# Editing a minibinder against peptidyl-prolyl cis-trans isomerase C

The target was bacterial peptidyl-prolyl cis-trans isomerase C.

Target sequence: MPKAMARHILVKTEAEAAQLKKRIANGEAFDVLAKKYSTCPSGKKGGDLGEVRPGQMVRSIDLVIFKKPLREVHGPVKSQFGYHLVQVFYRD

Starting binder: GEEDEAEEELERGIIFAEVNPDLFKFLKLVVKSGDYGKVKVEDVKLSDGSKEMAERFLEALNSEKAKEYFEEFKKWVEEN

The predicted pose of the binder on its target:
């Protein structure tokens, strides 16, 4: 059974997400930025989604987690809550 | 322990609702009911994977500690 380990940051606007992505690329810690700026509950724990299986998330995020390169930050990905940055650590 | 596992199941449900619109809809129904035991998984159309998570979430709400944890996040669910 396929599984992955991932985290995300959720912010209100695409511009905010793009800025955070750039800051991460410049060396700022994903988990620190998640704790400061993510607008959703997982932000308190650095954006950790934990173990994820296919079909548990909206398709756009599911594709990132199961198809995109590991450890790279992907996004912004739009949802009803705003814009997500997603990073995958492990995948079967 | 069992209370820690229940808290983890509630947290997982809340977190996955951040990325799963159908599971989020289920969480809103739970919050709105006020009596968590009256909400059924069948009240929302869910994929099999999401259905399993919703069932675990409802079971975890039997824990006093887990209920307290859920109240902490209830505001976010209500605002979205």
């Amino acid at each position: 059974m396929p599984k992955a380990m991932a985290r995300h940051i959720l912010v209100k606007t695409e511009a905010e997400a793009a800025q955070l992505k750039k800051r991460i690329a410049n060396g700022e810690a994903f988990d620190v930025l998640a704790k400061k700026y993510s607008t959703c509950p997982s932000g308190k724990k650095g954006g950790d989604l934990g173990e994820v299986r296919p079909g548990q998330m909206v398709r756009s995020i599911d594709l990132v987690i199961f198809k995109k390169p590991l450890r790279e930050v992907h996004g912004p990905v739009k949802s009803q809550f705003g814009y997500h940055l997603v990073q995958v650590f492990y995948r079967d | 322990g069992e209370e820690d596992e229940a808290e983890e199941e509630l947290e997982r449900g809340i977190i996955f609702a951040e990325v799963n619109p159908d599971l989020f809809k289920f969480l809103k129904l739970v919050v709105k009911s006020g009596d968590y035991g009256k909400v059924k998984v069948e009240d929302v159309k869910l994929s099999d994977g999401s259905k399993e998570m919703a069932e675990r979430f409802l079971e975890a709400l039997n824990s006093e500690k887990a209920k307290e944890y859920f109240e902490e996040f209830k505001k976010w669910v209500e605002e979205n």

All structures and binding outcomes here were computed, with no experimental measurement behind them.

## 1. I15->K + E18->D

In this model, I15->K + E18->D appeared to bind worse than the baseline (the best design so far, initially the starting binder). On binder helix 1, I15 had packed against target S42 and L49, while E18 had hydrogen-bonded to target H8 and S42. The variant had no reliable pose and was dropped. A charge beside leucine or aspartate's shorter reach may have hurt.

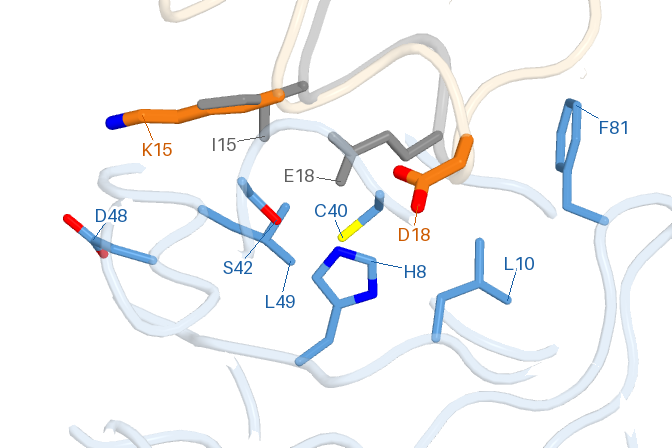
I15->K + E18->D near target H8, S42 and L49, with old side chains gray, new ones orange and target residues blue. Only one of the repeated predictions is pictured each time, with dashes for its possible hydrogen bonds; only those that persist from model to model count as bonds in the text.

## 2. E11->D + E18->F

With E11->D + E18->F, predicted affinity stayed about where it was, and the baseline stood. Binder D11 kept the salt bridge to target K45. Binder F18 gave up glutamate's hydrogen bonds but lay against target L10, C40, P41 and F81, suggesting that nonpolar packing could replace them.

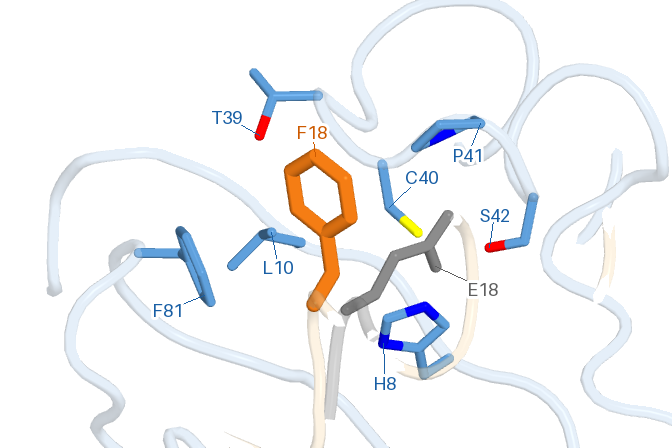
E18->F near target L10, C40, P41 and F81.

## 3. P21->L + W76->Y

P21->L + W76->Y lowered predicted affinity sharply and was discarded. Binder P21, opening helix 2, had touched target V58, and binder W76 in helix 4 had covered target C40, P41 and F81. Losing proline's rigidity or tryptophan's broad face could have mattered, but no dependable pose emerged.

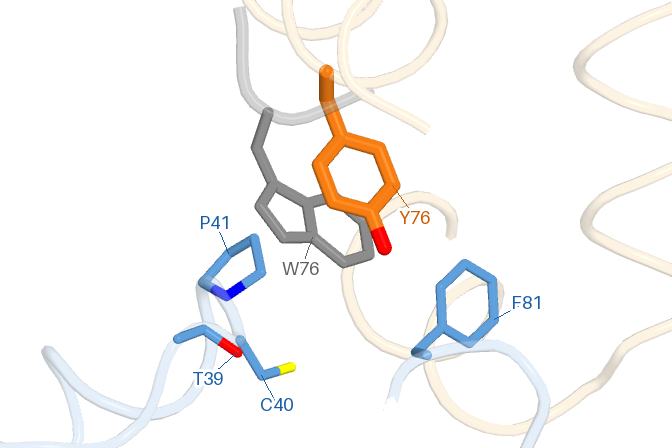
W76->Y near target C40, P41 and F81.

## 4. S50->L + M53->Q + W76->I

Modelled binding after S50->L + M53->Q + W76->I was far worse than that of the baseline, which was retained. On binder helix 3, S50 had grazed target G55 and M53 had rested on target Q56. Both changed along with the binder's W76 ring, and the uncertain pose left the cause unresolved.

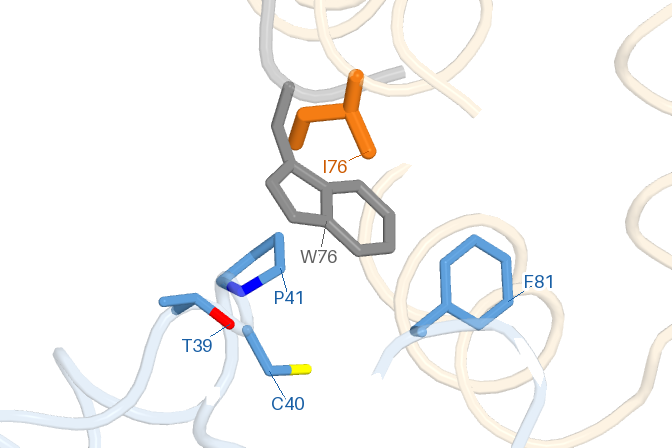
W76->I near target C40, P41 and F81.

## 5. E11->D + I15->L

E11->D + I15->L made for a much worse predicted binder and was dropped. The complex could not be placed with confidence. Since binder D11 had reached target K45 in variant 2, suspicion fell on leucine, whose different branching may have fitted poorly beside target S42 and L49.

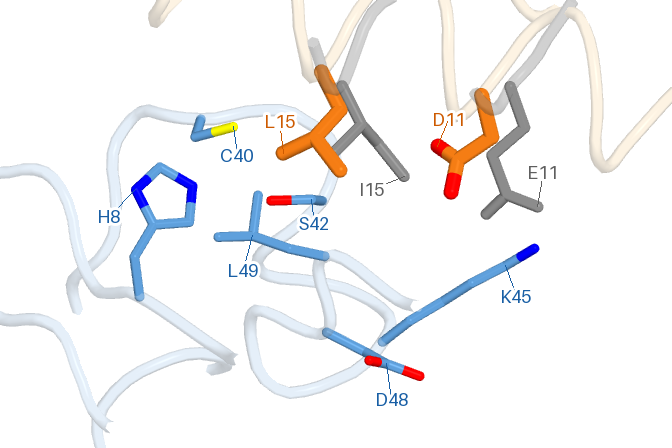
E11->D + I15->L near target S42, K45 and L49.

## 6. E18->H + V19->L + S50->T

In this model, E18->H + V19->L + S50->T appeared to leave the binder far better at binding, and it became the baseline. At the end of binder helix 1, L19 kept valine's contacts with target M57 and I61 and its backbone hydrogen bond to target V58. It also reached target H8, L49 and H84, plausibly filling this largely nonpolar pocket more completely.

Binder H18 lost glutamate's hydrogen bonds and sat against target L10, C40 and P41, while binder T50 only brushed target G55, as serine had. The contacts pointed to leucine, but no edit was tested alone.

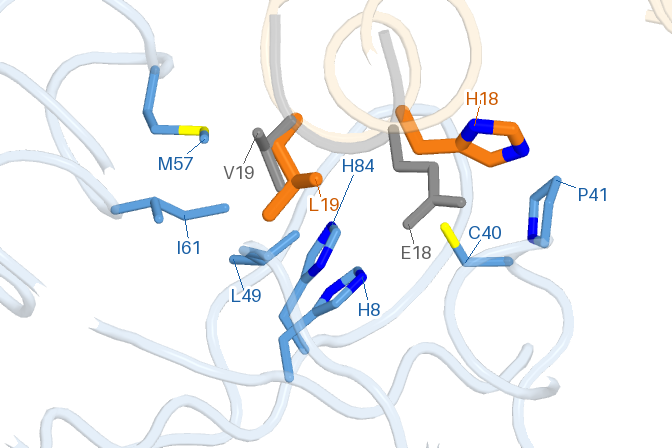
E18->H + V19->L near target H8, C40, P41, L49, M57, I61 and H84.

## 7. L19->F + L29->K + T50->A

With L19->F + L29->K + T50->A, predicted affinity fell, so the baseline stood. Binder F19 met the same pocket residues as leucine, position 50 remained marginal, and position 29 had no stable target contact either way. The contacts did not explain the decline.

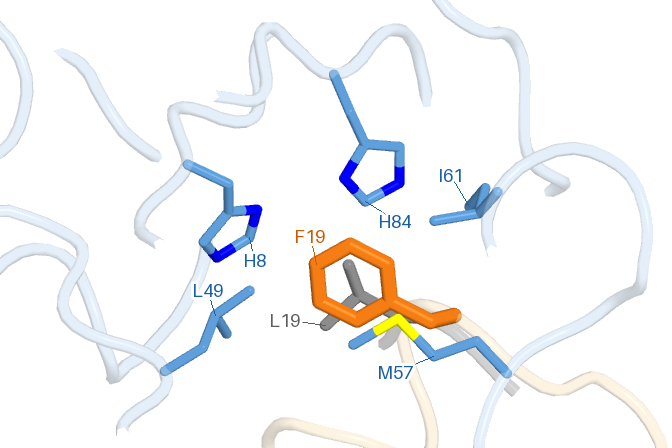
L19->F among target H8, L49, M57, I61 and H84.

## 8. L19->M + R56->K + W76->L

L19->M + R56->K + W76->L kept computed affinity roughly unchanged and was not adopted. Binder M19 preserved the pocket contacts, as might be expected of a flexible, nonpolar chain near leucine's size. Binder L76 still met target F81, and binder position 56 made no lasting contact.

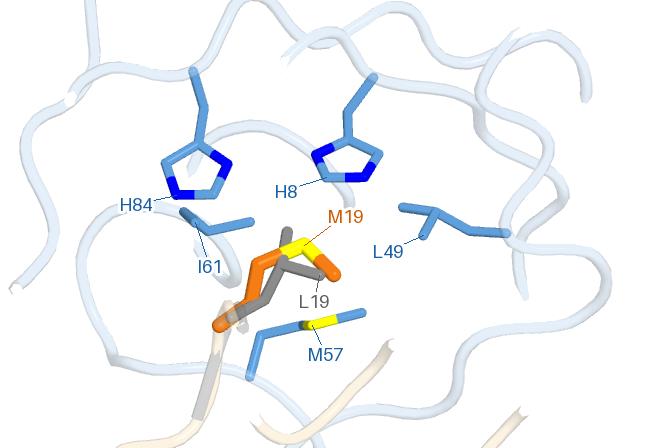
L19->M among target H8, L49, M57, I61 and H84.

## 9. G49->A + F73->M

Predicted binding after G49->A + F73->M was better than the baseline's, and both edits were carried forward. On binder helix 3, G49 had only skimmed target G55, whereas A49 packed against target G55 and Q56. The added methyl may have closed a gap against this loop or steadied the helix. Binder position 73 had no persistent target contact before or after, though an indirect contribution remained possible.

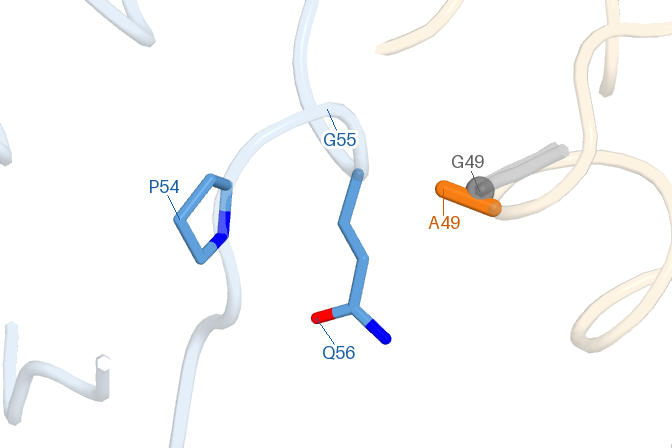
G49->A near target P54, G55 and Q56.

## 10. R12->Y + F24->K

R12->Y + F24->K made for a far worse binder in the model and was rejected. Binder R12 in helix 1 had hydrogen-bonded to the backbone of target L49 and E51, where tyrosine made only glancing contact nearby. On binder helix 2, K24 kept target F81 but lost target Q80. Losing either arginine's hydrogen bonds or the aromatic packing could have been costly.

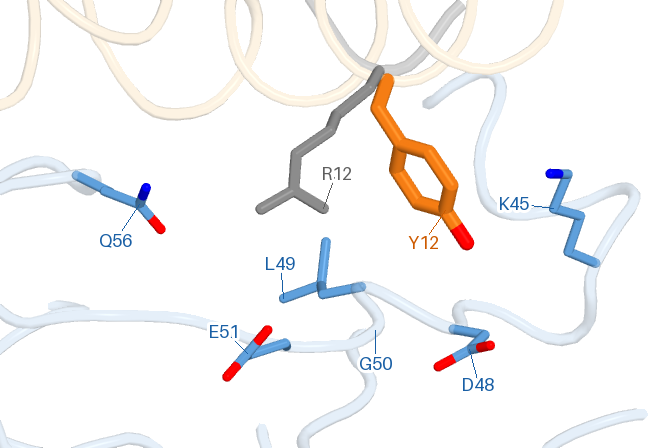
R12->Y near target K45, D48, L49, G50 and E51.

## 11. A17->L + L19->W + P21->Y

In this model, A17->L + L19->W + P21->Y appeared to weaken binding greatly, and the baseline remained. Binder A17 had grazed target F81, binder L19 had occupied the pocket, and binder P21 had met target V58. All three grew, so crowding was plausible, but there was no trustworthy pose to confirm it.

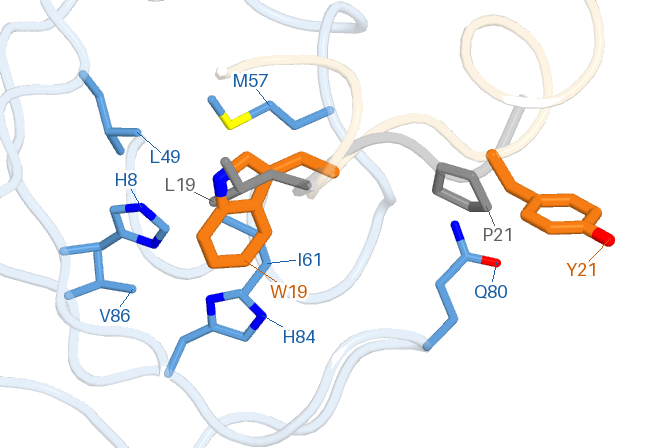
L19->W + P21->Y near target H8, M57, I61, Q80 and H84.

## 12. I14->V + H18->F + L19->I

With I14->V + H18->F + L19->I, predicted affinity fell steeply, and none was kept. Binder I19 lost target H8 and H84, perhaps because isoleucine, like valine, branches close to the backbone. Binder F16 also lost target L49 and M57, though it gained V52. Binder F18 added target F81 and binder position 14 stayed peripheral, making poorer pocket filling the likelier cause.

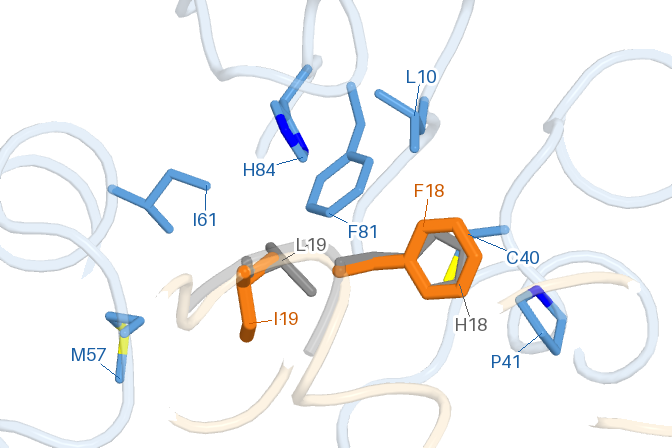
H18->F + L19->I near target L10, P41, M57, F81 and H84.

## 13. L19->K + E52->L

L19->K + E52->L greatly lowered computed affinity and was discarded. No convincing pose was found. Binder E52 in helix 3 had lacked steady target contact, so the likelier problem was burying lysine's charge among target L49, M57 and I61.

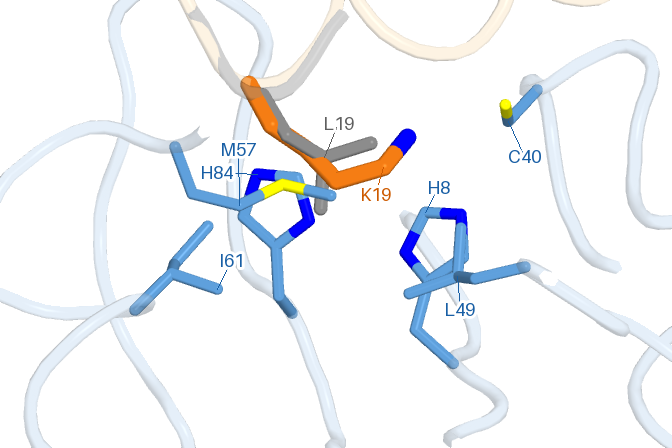
L19->K among target H8, L49, M57, I61 and H84.

## 14. I15->T + W76->L

Modelled binding after I15->T + W76->L was on par with the baseline, which stayed. Binder T15 kept target C40 but lost target P41 and S42. Binder L76 again held target F81, which binder H18 now also touched, possibly offsetting the loss.

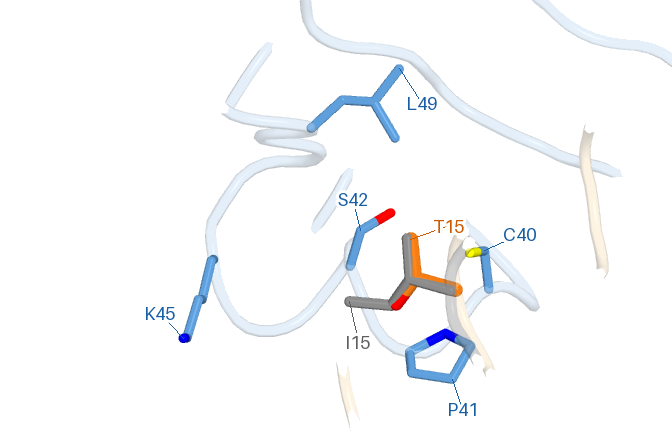
I15->T near target C40, P41 and S42.

## 15. E11->Y + L19->Y + F24->W

E11->Y + L19->Y + F24->W made for a much poorer predicted binder and was dropped. Binder Y11 traded the salt bridge to target K45 for packing and a hydrogen bond to the target D48 backbone. Binder Y19 added hydrogen bonds to target H8 and H84, and binder W24 kept phenylalanine's contacts. However, binder I15, F16 and H18 lost target C40, L49 and L10 respectively, suggesting that the added bulk had shifted helix 1.

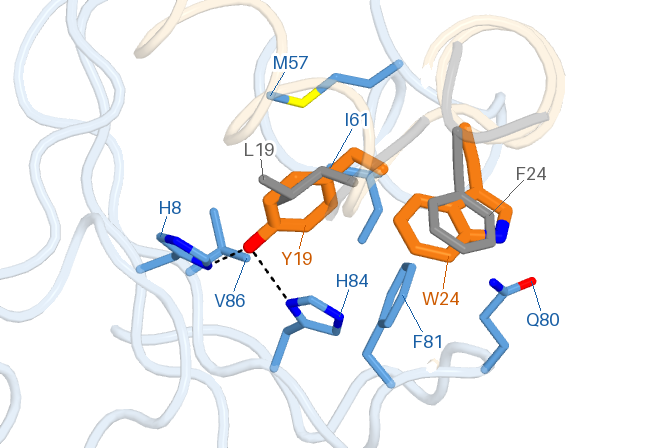
L19->Y + F24->W near target H8, Q80, F81 and H84.

## 16. L27->V + M53->I

In this model, L27->V + M53->I appeared to improve binding, and it became the baseline. Binder I53 rested on target Q56 as methionine had, while position 27 in binder helix 2 still made no stable target contact. The backbone of binder A49 gained a hydrogen bond to target Q56, although binder F16 lost target L49. Repacking by either edit may have seated helix 3 better.

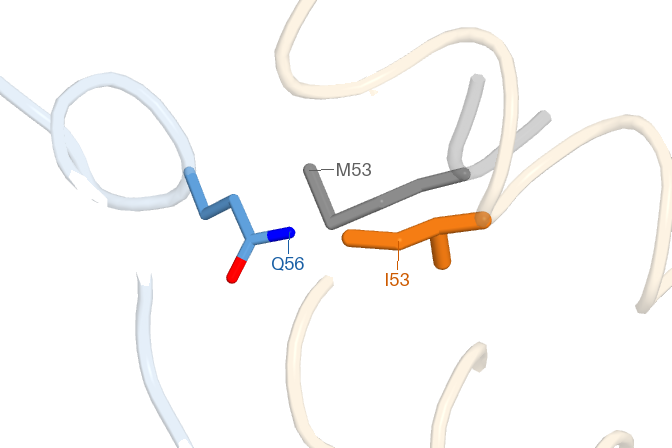
M53->I beside target Q56.

## 17. R12->N + H18->V

With R12->N + H18->V, predicted affinity fell far below the baseline, which was kept. Binder N12 lost arginine's hydrogen bond to the target E51 backbone. Binder V18 touched target C40 and F81 but lost target L10 and P41. Both replacements may have been too short.

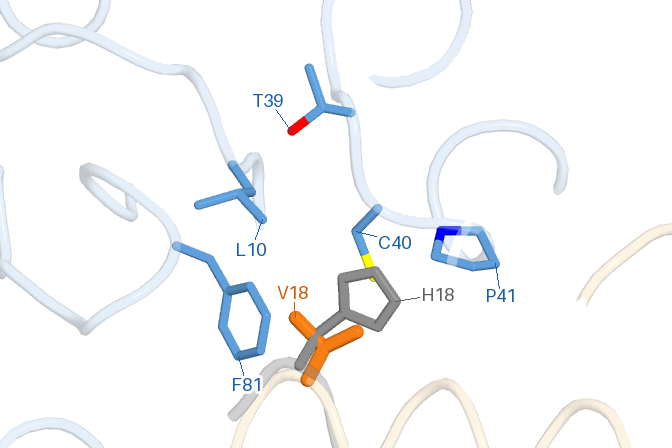
H18->V near target L10, C40, P41 and F81.

## Final design and what the predictions favored

Variant 16 was the best overall, with far better predicted binding than the start and a confidently modelled interface. It carried E18->H + V19->L + L27->V + G49->A + S50->T + M53->I + F73->M.

Final binder: GEEDEAEEELERGIIFAHLNPDLFKFVKLVVKSGDYGKVKVEDVKLSDATKEIAERFLEALNSEKAKEYFEEMKKWVEEN

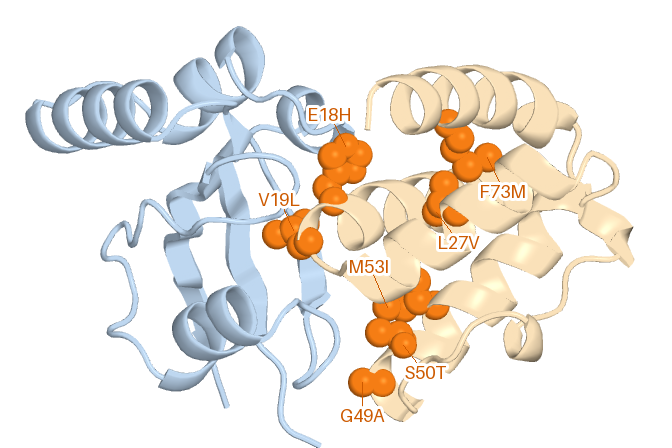
The final complex, with the target pale blue, the binder pale orange and side chains differing from the start as orange spheres.

Because edits always came in groups, these preferences were inferred. The predictions favored leucine at binder position 19, with methionine tolerated, in the pocket of target H8, L49, M57, I61 and H84. Variants with aromatic residues, isoleucine or lysine there all fared worse. At binder position 18 they favored a ring such as histidine against target L10, C40 and P41, while variants with the shorter aspartate or valine lost ground.

Around that core, the favored binder had an acid at 11 for target K45, arginine at 12 for the target backbone, and isoleucine or threonine at 15 rather than leucine or lysine. It kept P21 against target V58 and set the compact, nonpolar A49 and I53 against the target's G55 and Q56 loop. Binder F24 and W76 covered target F81, with leucine tolerated at 76. Added bulk or extra hydrogen bonds alone did not ensure better predicted binding.